Substitutions in a minibinder directed at a cyanobacterial DUF6876 protein

The target is a DUF6876 domain-containing protein from Cyanobacteriota. Its site combines a helical surface bearing aromatic and polar side chains, a strand, and neighboring loops. The binder is a 68-residue minibinder. All structures and changes in binding are computed by a model, and none is measured.

Target sequence: MTESDLYQFTGTSQWYPHPLGLLYTDGVLYLAERGGAFWLLDAIASWQFDPRIRFDPMLQRIQFWKLTVNSDRSAVLICERDLDDVVVTQEIPFTDFPLGSVTIYCQSGVLLLPSEH

Starting binder sequence: EEYIEYESDDAVIMVLKKGNITYVFLFYKGNVYLYALEEETSDYYKLYDIIVGKYVTVKSLKELIKLQ

Backbone model:
Amino acid sequence: MTESDLYQFTGTSQWYPHPLGLLYTDGVLYLAERGGAFWLLDAIASWQFDPRIRFDPMLQRIQFWKLTVNSDRSAVLICERDLDDVVVTQEIPFTDFPLGSVTIYCQSGVLLLPSEH
Amino acid sequence: EEYIEYESDDAVIMVLKKGNITYVFLFYKGNVYLYALEEETSDYYKLYDIIVGKYVTVKSLKELIKLQ
């Protein structure tokens, strides 16, 4: 899976249910399956229950989730409310996620790729 | 249905029953940990750590904090 594979998703044909109550698009499903990244969806979905996210009206409309994989295979997952406005940061000790970084939007309870926005 | 199982200055354990699955969340020192309850007896909880992908067993849900 490459970054260009993700850019091919410009919309979605259906919405898939996550067990914790989010929906996700065709592009996010592709990311999760081909990137081995269902754990990332699980982490994002879990964070929806944190009060800093749950009770923020702006974050209920749009959230910017960014995963960055370091050269030592550790990673950092952040949620931004707006550009450079980080709300939560999660350190991930190890991942084999195949890209150096990825961004996922959570828009009104739907996980989608930026190219699908 | 959801409820707080344990709460302190630096840790919250929340239980969420959704469908056939009981989820256990640990919010601790800026991180989230997510578990599915596999088995509960009077002696222990067997949980599946969903993000890591392995089973853990604890005598109380509060002990999840010690695993971090």
């Amino acid at each position: 899976m490459t970054e260009s594979d993700l850019y091919q998703f410009t919309g979605t044909s259906q919405w898939y249910p996550h067990p914790l109550g989010l929906l996700y698009t065709d592009g996010v499903l592709y990311l999760a399956e081909r990137g081995g990244a269902f754990w990332l969806l699980d982490a994002i979905a879990s964070w929806q229950f944190d009060p800093r996210i749950r009770f923020d009206p702006m974050l209920q409309r749009i959230q910017f989730w960014k995963l960055t994989v370091n050269s030592d295979r550790s990673a950092v997952l952040i949620c931004e409310r707006d550009l450079d406005d980080v709300v939560v940061t999660q350190e991930i000790p190890f991942t084999d996620f195949p890209l150096g970084s990825v961004t996922i939007y959570c828009q009104s309870g739907v996980l989608l790729l930026p190219s699908e926005h | 249905e959801e409820y707080i199982e344990y709460e302190s200055d630096d840790a919250v354990i929340m239980v969420l029953k959704k469908g056939n699955i009981t989820y256990v969340f640990l919010f601790y020192k800026g991180n989230v940990y997510l578990y599915a309850l596999e088995e509960e007896t009077s002696d222990y909880y067997k949980l599946y750590d969903i993000i890591v992908g392995k089973y853990v067993t604890v005598k109380s849900l509060k002990e999840l904090i010690k695993l971090q």

In the starting design, binder residues Met14, Leu16, Phe25 and Phe27 gather around target Phe49, while binder Tyr23, Phe25 and Leu34 meet target Leu20. Binder Glu2 forms a salt bridge with target Arg54. Binder Val32 lies against target Trp47 and makes a backbone hydrogen bond to target Gln90.

Variant 1. Leu16→Ala is predicted to bind more weakly than the starting design. Leu16, on the binder's second strand, rests against target Phe49, and the model cannot place the alanine variant with confidence. A methyl group is probably too short to cover its share of the aromatic ring. The starting design remains the running best.

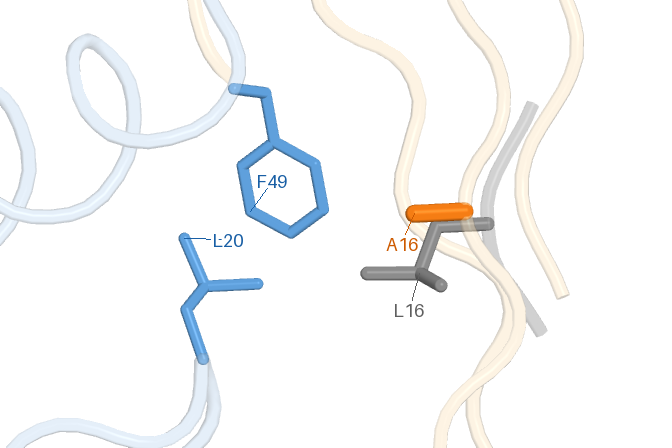
Leu16→Ala near target Leu20 and Phe49, with the old side chain gray, the new one orange and target residues blue. In every panel, a dashed line is a polar contact in that particular model; the discussion ignores those that don't recur across predictions.

Variant 2. Met14→Phe + Phe25→Asn + Asn31→Thr + Tyr55→Glu is disfavored by the calculation and is not kept. Beforehand, binder Met14 touches target Phe49, and binder Phe25 spans target Leu20, Ser46 and Phe49. Binder Asn31 only grazes the site, and Tyr55 has no lasting contact. No reliable complex emerges afterward. A small polar amide at position 25 could leave nonpolar surface uncovered, but its effect cannot be separated from the others.

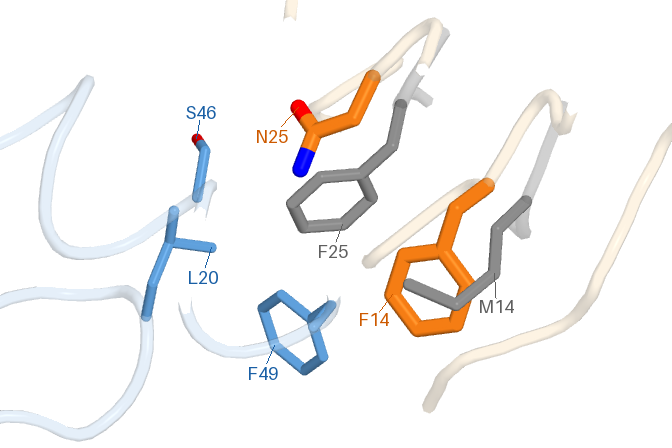
Phe25→Asn and Met14→Phe with target Leu20, Ser46 and Phe49.

Variant 3. With Tyr23→Phe + Ile51→Val, predicted affinity falls, and the starting design stands. Tyr23, on the binder's third strand, contacts target Leu20, and binder loop residue Ile51 covers target Ala43. The substitutions remove a hydroxyl and a methyl group, respectively. The variant's placement is uncertain, so the contacts do not show which loss matters.

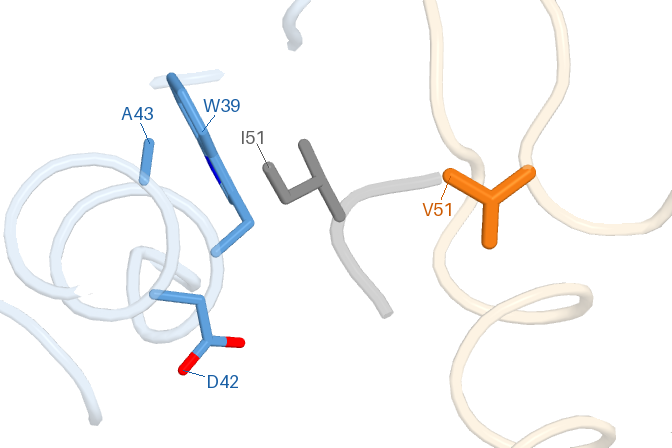
Ile51→Val, overlaid on the earlier design's pose, with target Trp39, Asp42 and Ala43.

Variant 4. Phe25→Met + Ile50→Leu is favored by the calculation and becomes the running best. On the binder's third strand, Met25 keeps the contacts with target Ser46 and Phe49 but gives up Leu20. In the binder loop, Leu50 only brushes target Trp39 and Asp42, whereas Ile50 sits against Asp42. Binder Tyr23 also now reaches target Pro19. Flexible, nonpolar methionine may fit against the helix more easily than a rigid ring, although neither substitution is tested alone.

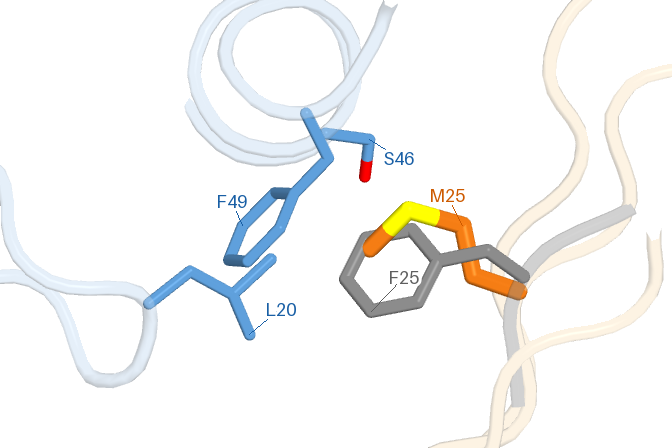
Phe25→Met beside target Leu20, Ser46 and Phe49.

Variant 5. Leu16→Val is predicted to bind more tightly and is carried forward. Valine preserves the contact with target Phe49. Around it, binder Glu2 now touches that ring too, and binder Lys18 and Met25 reach target Leu20. Valine's β-branched shape suits a strand, and its size may let neighbors settle closer while retaining nonpolar bulk that alanine lacks.

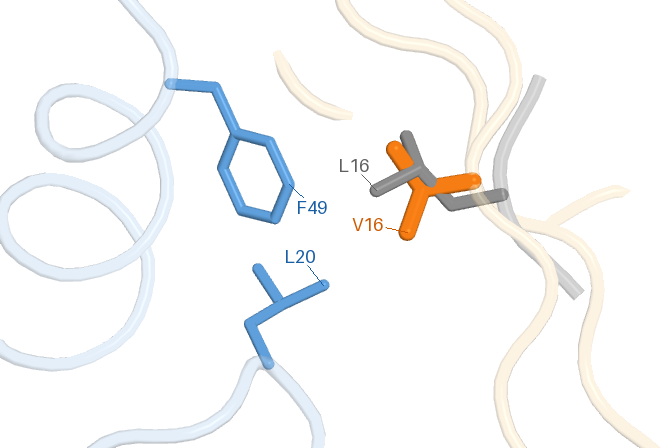
Leu16→Val with target Leu20 and Phe49.

Variant 6. Val16→Leu + Leu34→Phe is much less likely to bind, by the model, and is set aside. The first substitution undoes the preceding gain beside target Phe49. The second puts a ring on the binder's fourth strand, where leucine fits against target Leu20 and Asp42. Crowding there may add to the cost of the reversion, but no dependable structure is available to confirm it.

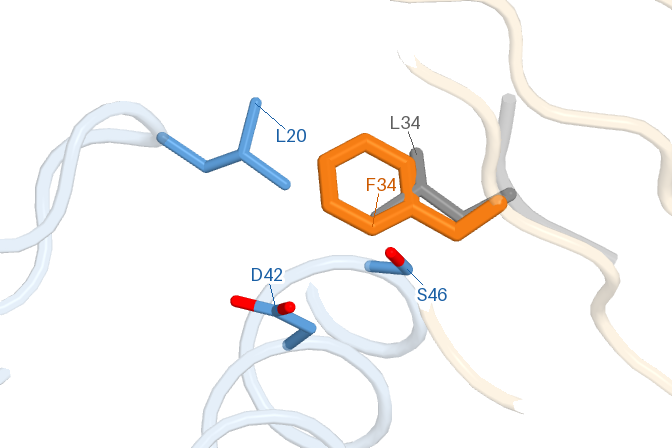
Leu34→Phe near target Leu20, Asp42 and Ser46.

Variant 7. With Met25→Tyr, predicted affinity falls sharply. Binder Met25 lies among target Leu20, Ser46 and Phe49, and with tyrosine the model finds no convincing arrangement. Phenylalanine is accommodated here in the starting design, so a ring alone is an incomplete explanation. The added hydroxyl may be hard to bury, or the adjusted interface may leave less room. Methionine stays.

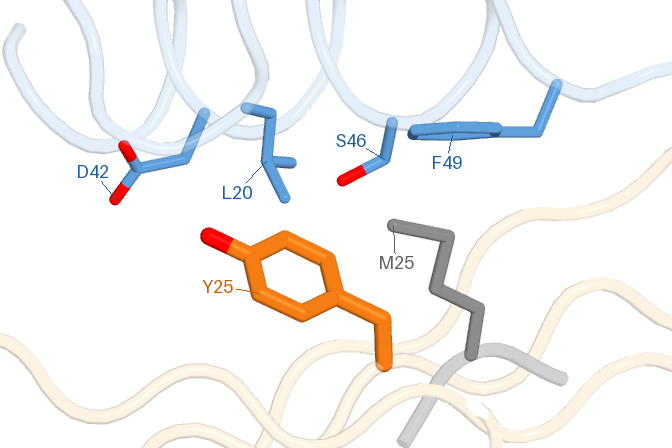
Met25→Tyr among target Leu20, Asp42, Ser46 and Phe49.

Variant 8. Val52→Met raises predicted affinity and joins the running best. Valine in this binder loop makes no persistent contact, whereas methionine reaches Pro93 in the loop following the target's strand. The longer side chain plausibly extends the interface by lying against the nonpolar proline ring.

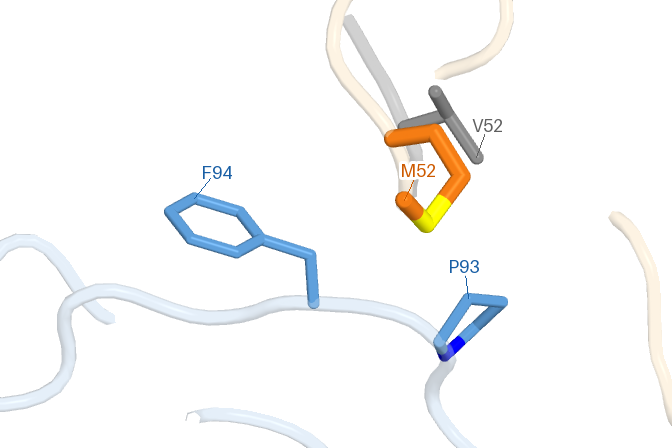
Val52→Met with target Pro93 and Phe94.

Variant 9. Ile21→Thr + Tyr44→Asn + Ser60→Glu + Lys66→Gly is more likely to bind, by the model, and all four substitutions are carried forward. They lie in the binder's third strand, fifth strand, helix and a loop, respectively. None of these positions holds a stable contact with the target before or after, so the contacts do not explain the gain.

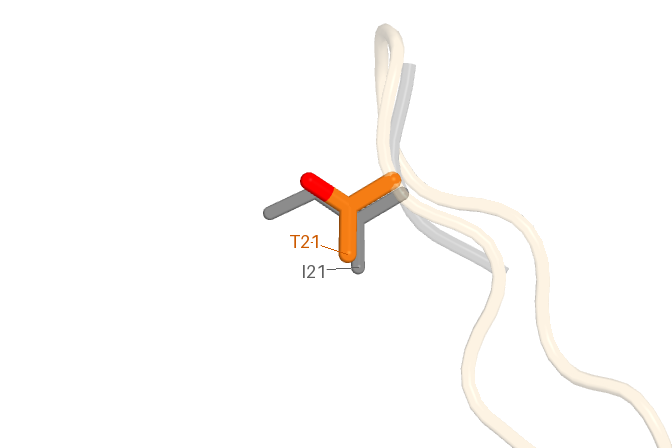
Ile21→Thr, with no target residue close enough to be drawn.

Variant 10. Asn31→Lys + Leu34→Asn is strongly disfavored by the calculation and is dropped. Binder Asn31, on the fourth strand, by now rests against target Gln90 and hydrogen bonds to the backbone of target Glu91; lysine keeps only the Gln90 contact. Binder Asn34 trades leucine's packing against target Leu20 and Asp42 for a hydrogen bond to target Ser46. Binder Leu50 engages target Asp42, while binder Tyr23 loses target Pro19. The new hydrogen bond probably fails to repay the lost nonpolar packing, though lysine may share the cost.

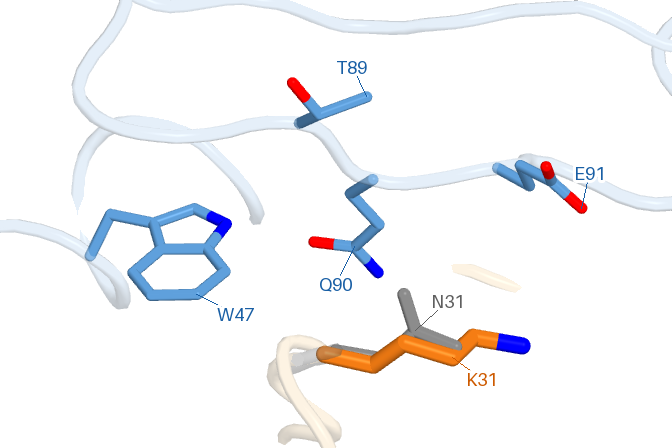
Asn31→Lys beside target Trp47, Thr89, Gln90 and Glu91.

Variant 11. Glu2→Arg + Asn31→Tyr + Leu34→Tyr + Ile51→Val is predicted to bind far more weakly, and its binding geometry is unresolved. Arginine on the binder's first strand replaces the salt-bridge partner of target Arg54 with a like charge. The tyrosines add bulk at positions facing target Gln90 and Leu20, and valine shortens the side chain over target Ala43. Any of these could contribute, and none is kept.

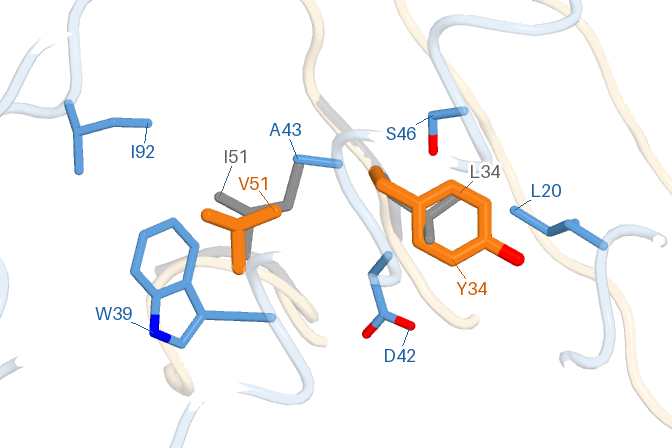
Leu34→Tyr and Ile51→Val, overlaid on the earlier design's pose, with target Leu20, Trp39, Asp42, Ala43, Ser46 and Ile92.

Variant 12. Met25→Arg lowers predicted affinity steeply and is discarded. Methionine's contacts with target Leu20, Ser46 and Phe49 give way to a complex the model cannot define. Arginine is also long and flexible, but its larger, charged end is presumably costly to bury between a leucine and a phenylalanine.

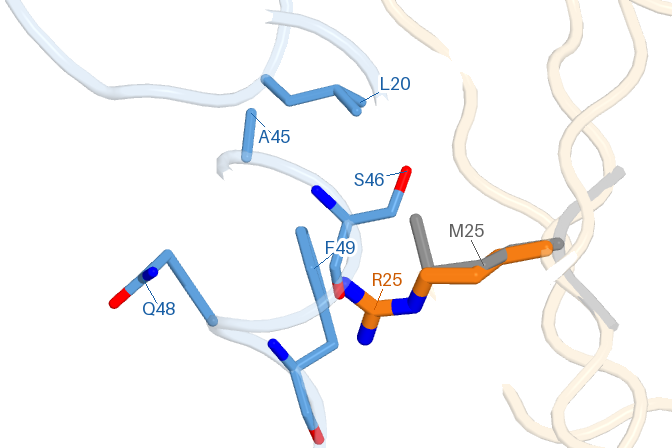
Met25→Arg, overlaid on the earlier design's pose, with target Leu20, Ala45, Ser46, Gln48 and Phe49.

Variant 13. Asn31→Thr leaves predicted affinity essentially unchanged, so the running best keeps asparagine. Threonine still touches target Gln90 but lacks the hydrogen bond to the target's Glu91 backbone. Meanwhile, binder Phe27 picks up target Ser46, and binder Val32 picks up target Ala43. Either the hydrogen bond is worth little or the added packing offsets its loss.

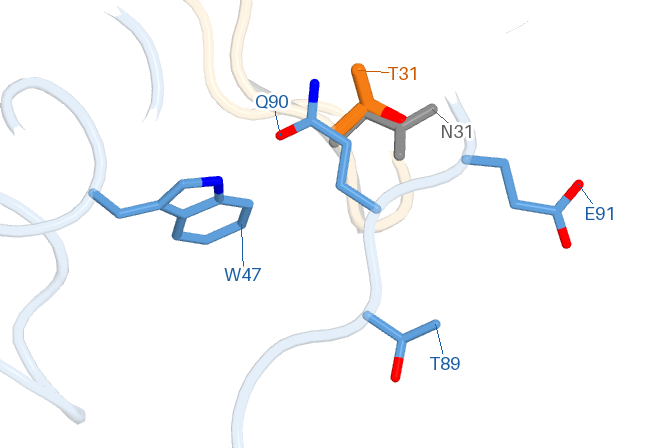
Asn31→Thr with target Trp47, Thr89, Gln90 and Glu91.

Variant 14. Met52→Phe is much less likely to bind, by the model, and methionine is retained. The ring keeps the contact with target Pro93 and adds Ile92, but binder Asn31 loses its hold on target Gln90 and the Glu91 backbone. The rigid side chain may shift the binder away from the target's strand. The missing hydrogen bond alone seems insufficient, since variant 13 tolerates its loss.

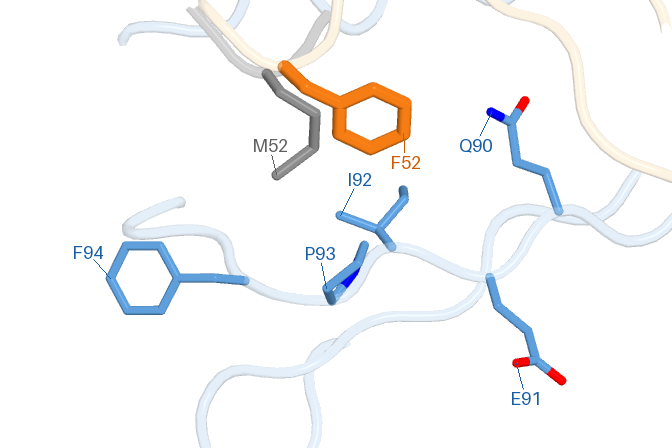
Met52→Phe near target Gln90, Glu91, Ile92, Pro93 and Phe94.

Variant 15. With Met25→Ala + Leu34→His, predicted affinity falls a long way, and the running best stands. Both original binder residues contact target Leu20, with Met25 also covering target Ser46 and Phe49, and Leu34 target Asp42. The variant has no trustworthy placement. Shrinking one side chain and making the other polar probably weakens this shared patch, in unknown proportions.

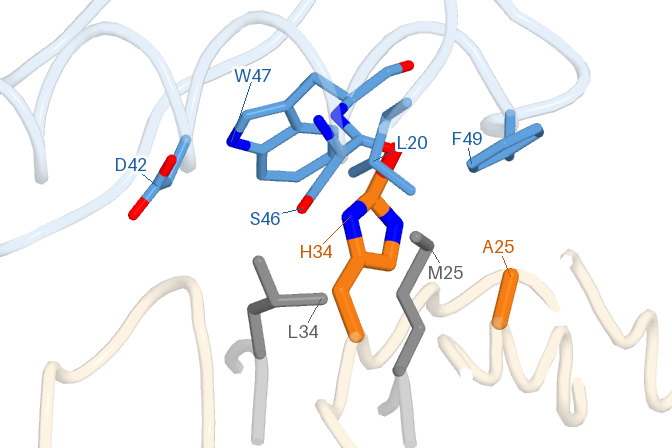
Leu34→His and Met25→Ala with target Leu20, Asp42, Ser46, Trp47 and Phe49.

Variant 16. Asn31→Met + Val32→Ile is heavily disfavored by the calculation and is not adopted. Binder Met31 lies against target Gln90 and Glu91 without asparagine's hydrogen bond. Binder Ile32 retains valine's contacts with target Ser46 and Trp47 and its backbone hydrogen bond to Gln90. However, binder Phe27 loses a contact with target Trp47 that the running best has. Extra bulk on the fourth strand may disturb nearby packing, but these modest changes only partly explain so large a drop.

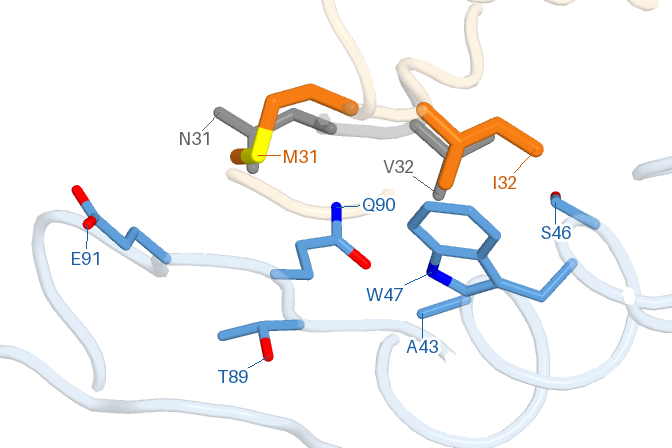
Val32→Ile and Asn31→Met with target Ala43, Ser46, Trp47, Thr89, Gln90 and Glu91.

Variant 17. Lys18→Met is about as likely to bind as the running best, by the model, and lysine stays. At this stage Lys18, on the binder's second strand, only skims target Pro19, while methionine settles against target Leu20. That leucine already has other binder partners, which may be why further nonpolar contact brings no clear benefit.

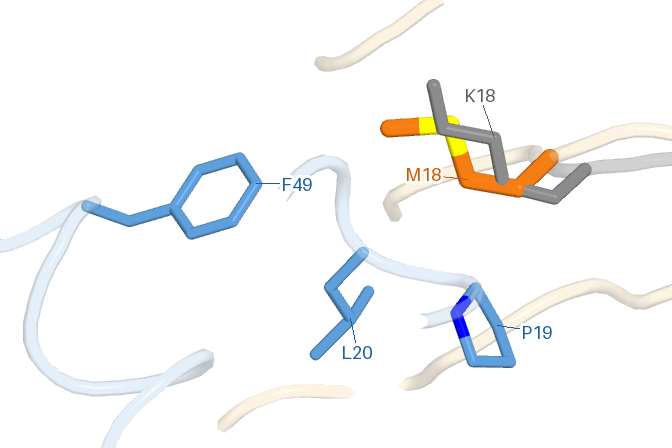
Lys18→Met beside target Pro19, Leu20 and Phe49.

Variant 18. Tyr23→Ile + Asn31→His + Ile51→Phe + Met52→Phe is predicted to bind much more weakly and is not retained. It removes the ring lying over target Pro19 and Leu20 and introduces rings at positions facing target Gln90, Ala43 and Pro93. The new contacts cannot be assigned reliably. Met52→Phe is strongly disfavored by itself and could account for the result, leaving the other effects unknown.

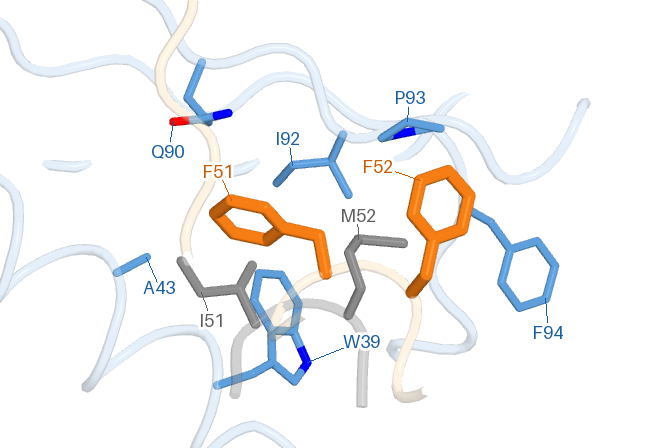
Ile51→Phe and Met52→Phe with target Trp39, Ala43, Gln90, Ile92, Pro93 and Phe94.

Variant 19. Phe27→Ala + Leu50→Ala brings a large fall in predicted affinity and leaves the running best in place. Phe27, on the binder's third strand, spans target Trp47, Phe49 and Asp50, whereas binder Leu50 has only glancing contact with target Trp39 and Asp42. The model settles on no clear complex. Loss of the ring is the likelier cause, though it is not isolated.

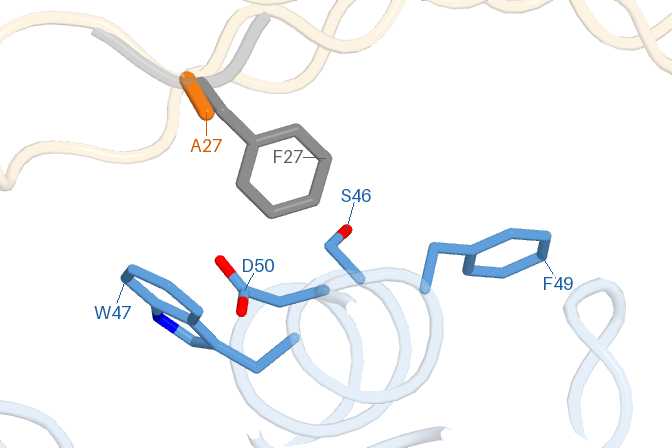
Phe27→Ala, overlaid on the earlier design's pose, with target Ser46, Trp47, Phe49 and Asp50.

The overall best design is variant 9, which carries Leu16→Val + Ile21→Thr + Phe25→Met + Tyr44→Asn + Ile50→Leu + Val52→Met + Ser60→Glu + Lys66→Gly. It is predicted to bind far more tightly than the starting design, and its interface is modelled with confidence.

Final binder sequence: EEYIEYESDDAVIMVVKKGNTTYVMLFYKGNVYLYALEEETSDNYKLYDLIMGKYVTVKELKELIGLQ

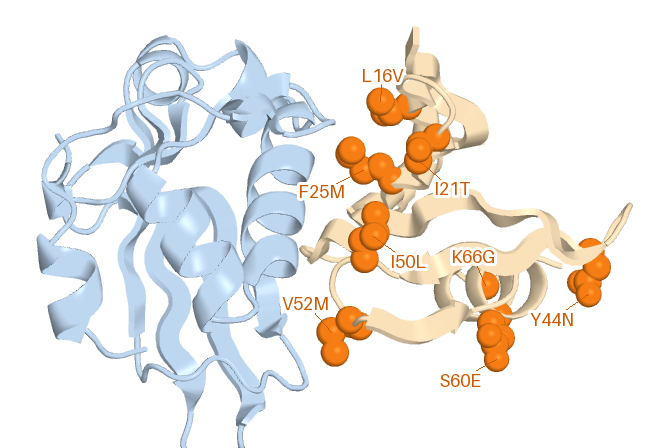
The whole final complex, with the target pale blue, the binder pale orange and side chains that differ from the start as orange spheres.

Against this target, the predictions favor a closely fitted, mostly nonpolar sheet face over target Leu20, Trp47 and Phe49, supplied by binder Met14, Val16, Tyr23, Met25, Phe27, Val32 and Leu34. Single substitutions give the clearest guidance. Binder position 16 favors valine over both leucine and alanine, position 25 favors flexible, uncharged methionine over tyrosine and arginine, and position 52 favors methionine, which reaches target Pro93 without the bulk of a ring.

Around this core, the favored design pairs binder Glu2 with target Arg54, rests binder Ile51 on target Ala43, and hydrogen bonds the backbone of binder Val32 to target Gln90. A small polar residue, asparagine or threonine, suits binder position 31. On the weaker evidence of combined substitutions, the predictions argue against aromatic or polar replacements for binder Leu34, truncation of Phe27, larger side chains at positions 31 and 32, and charge reversal at position 2. Overall, they favor side chains sized to reach the target while leaving their neighbors' contacts intact.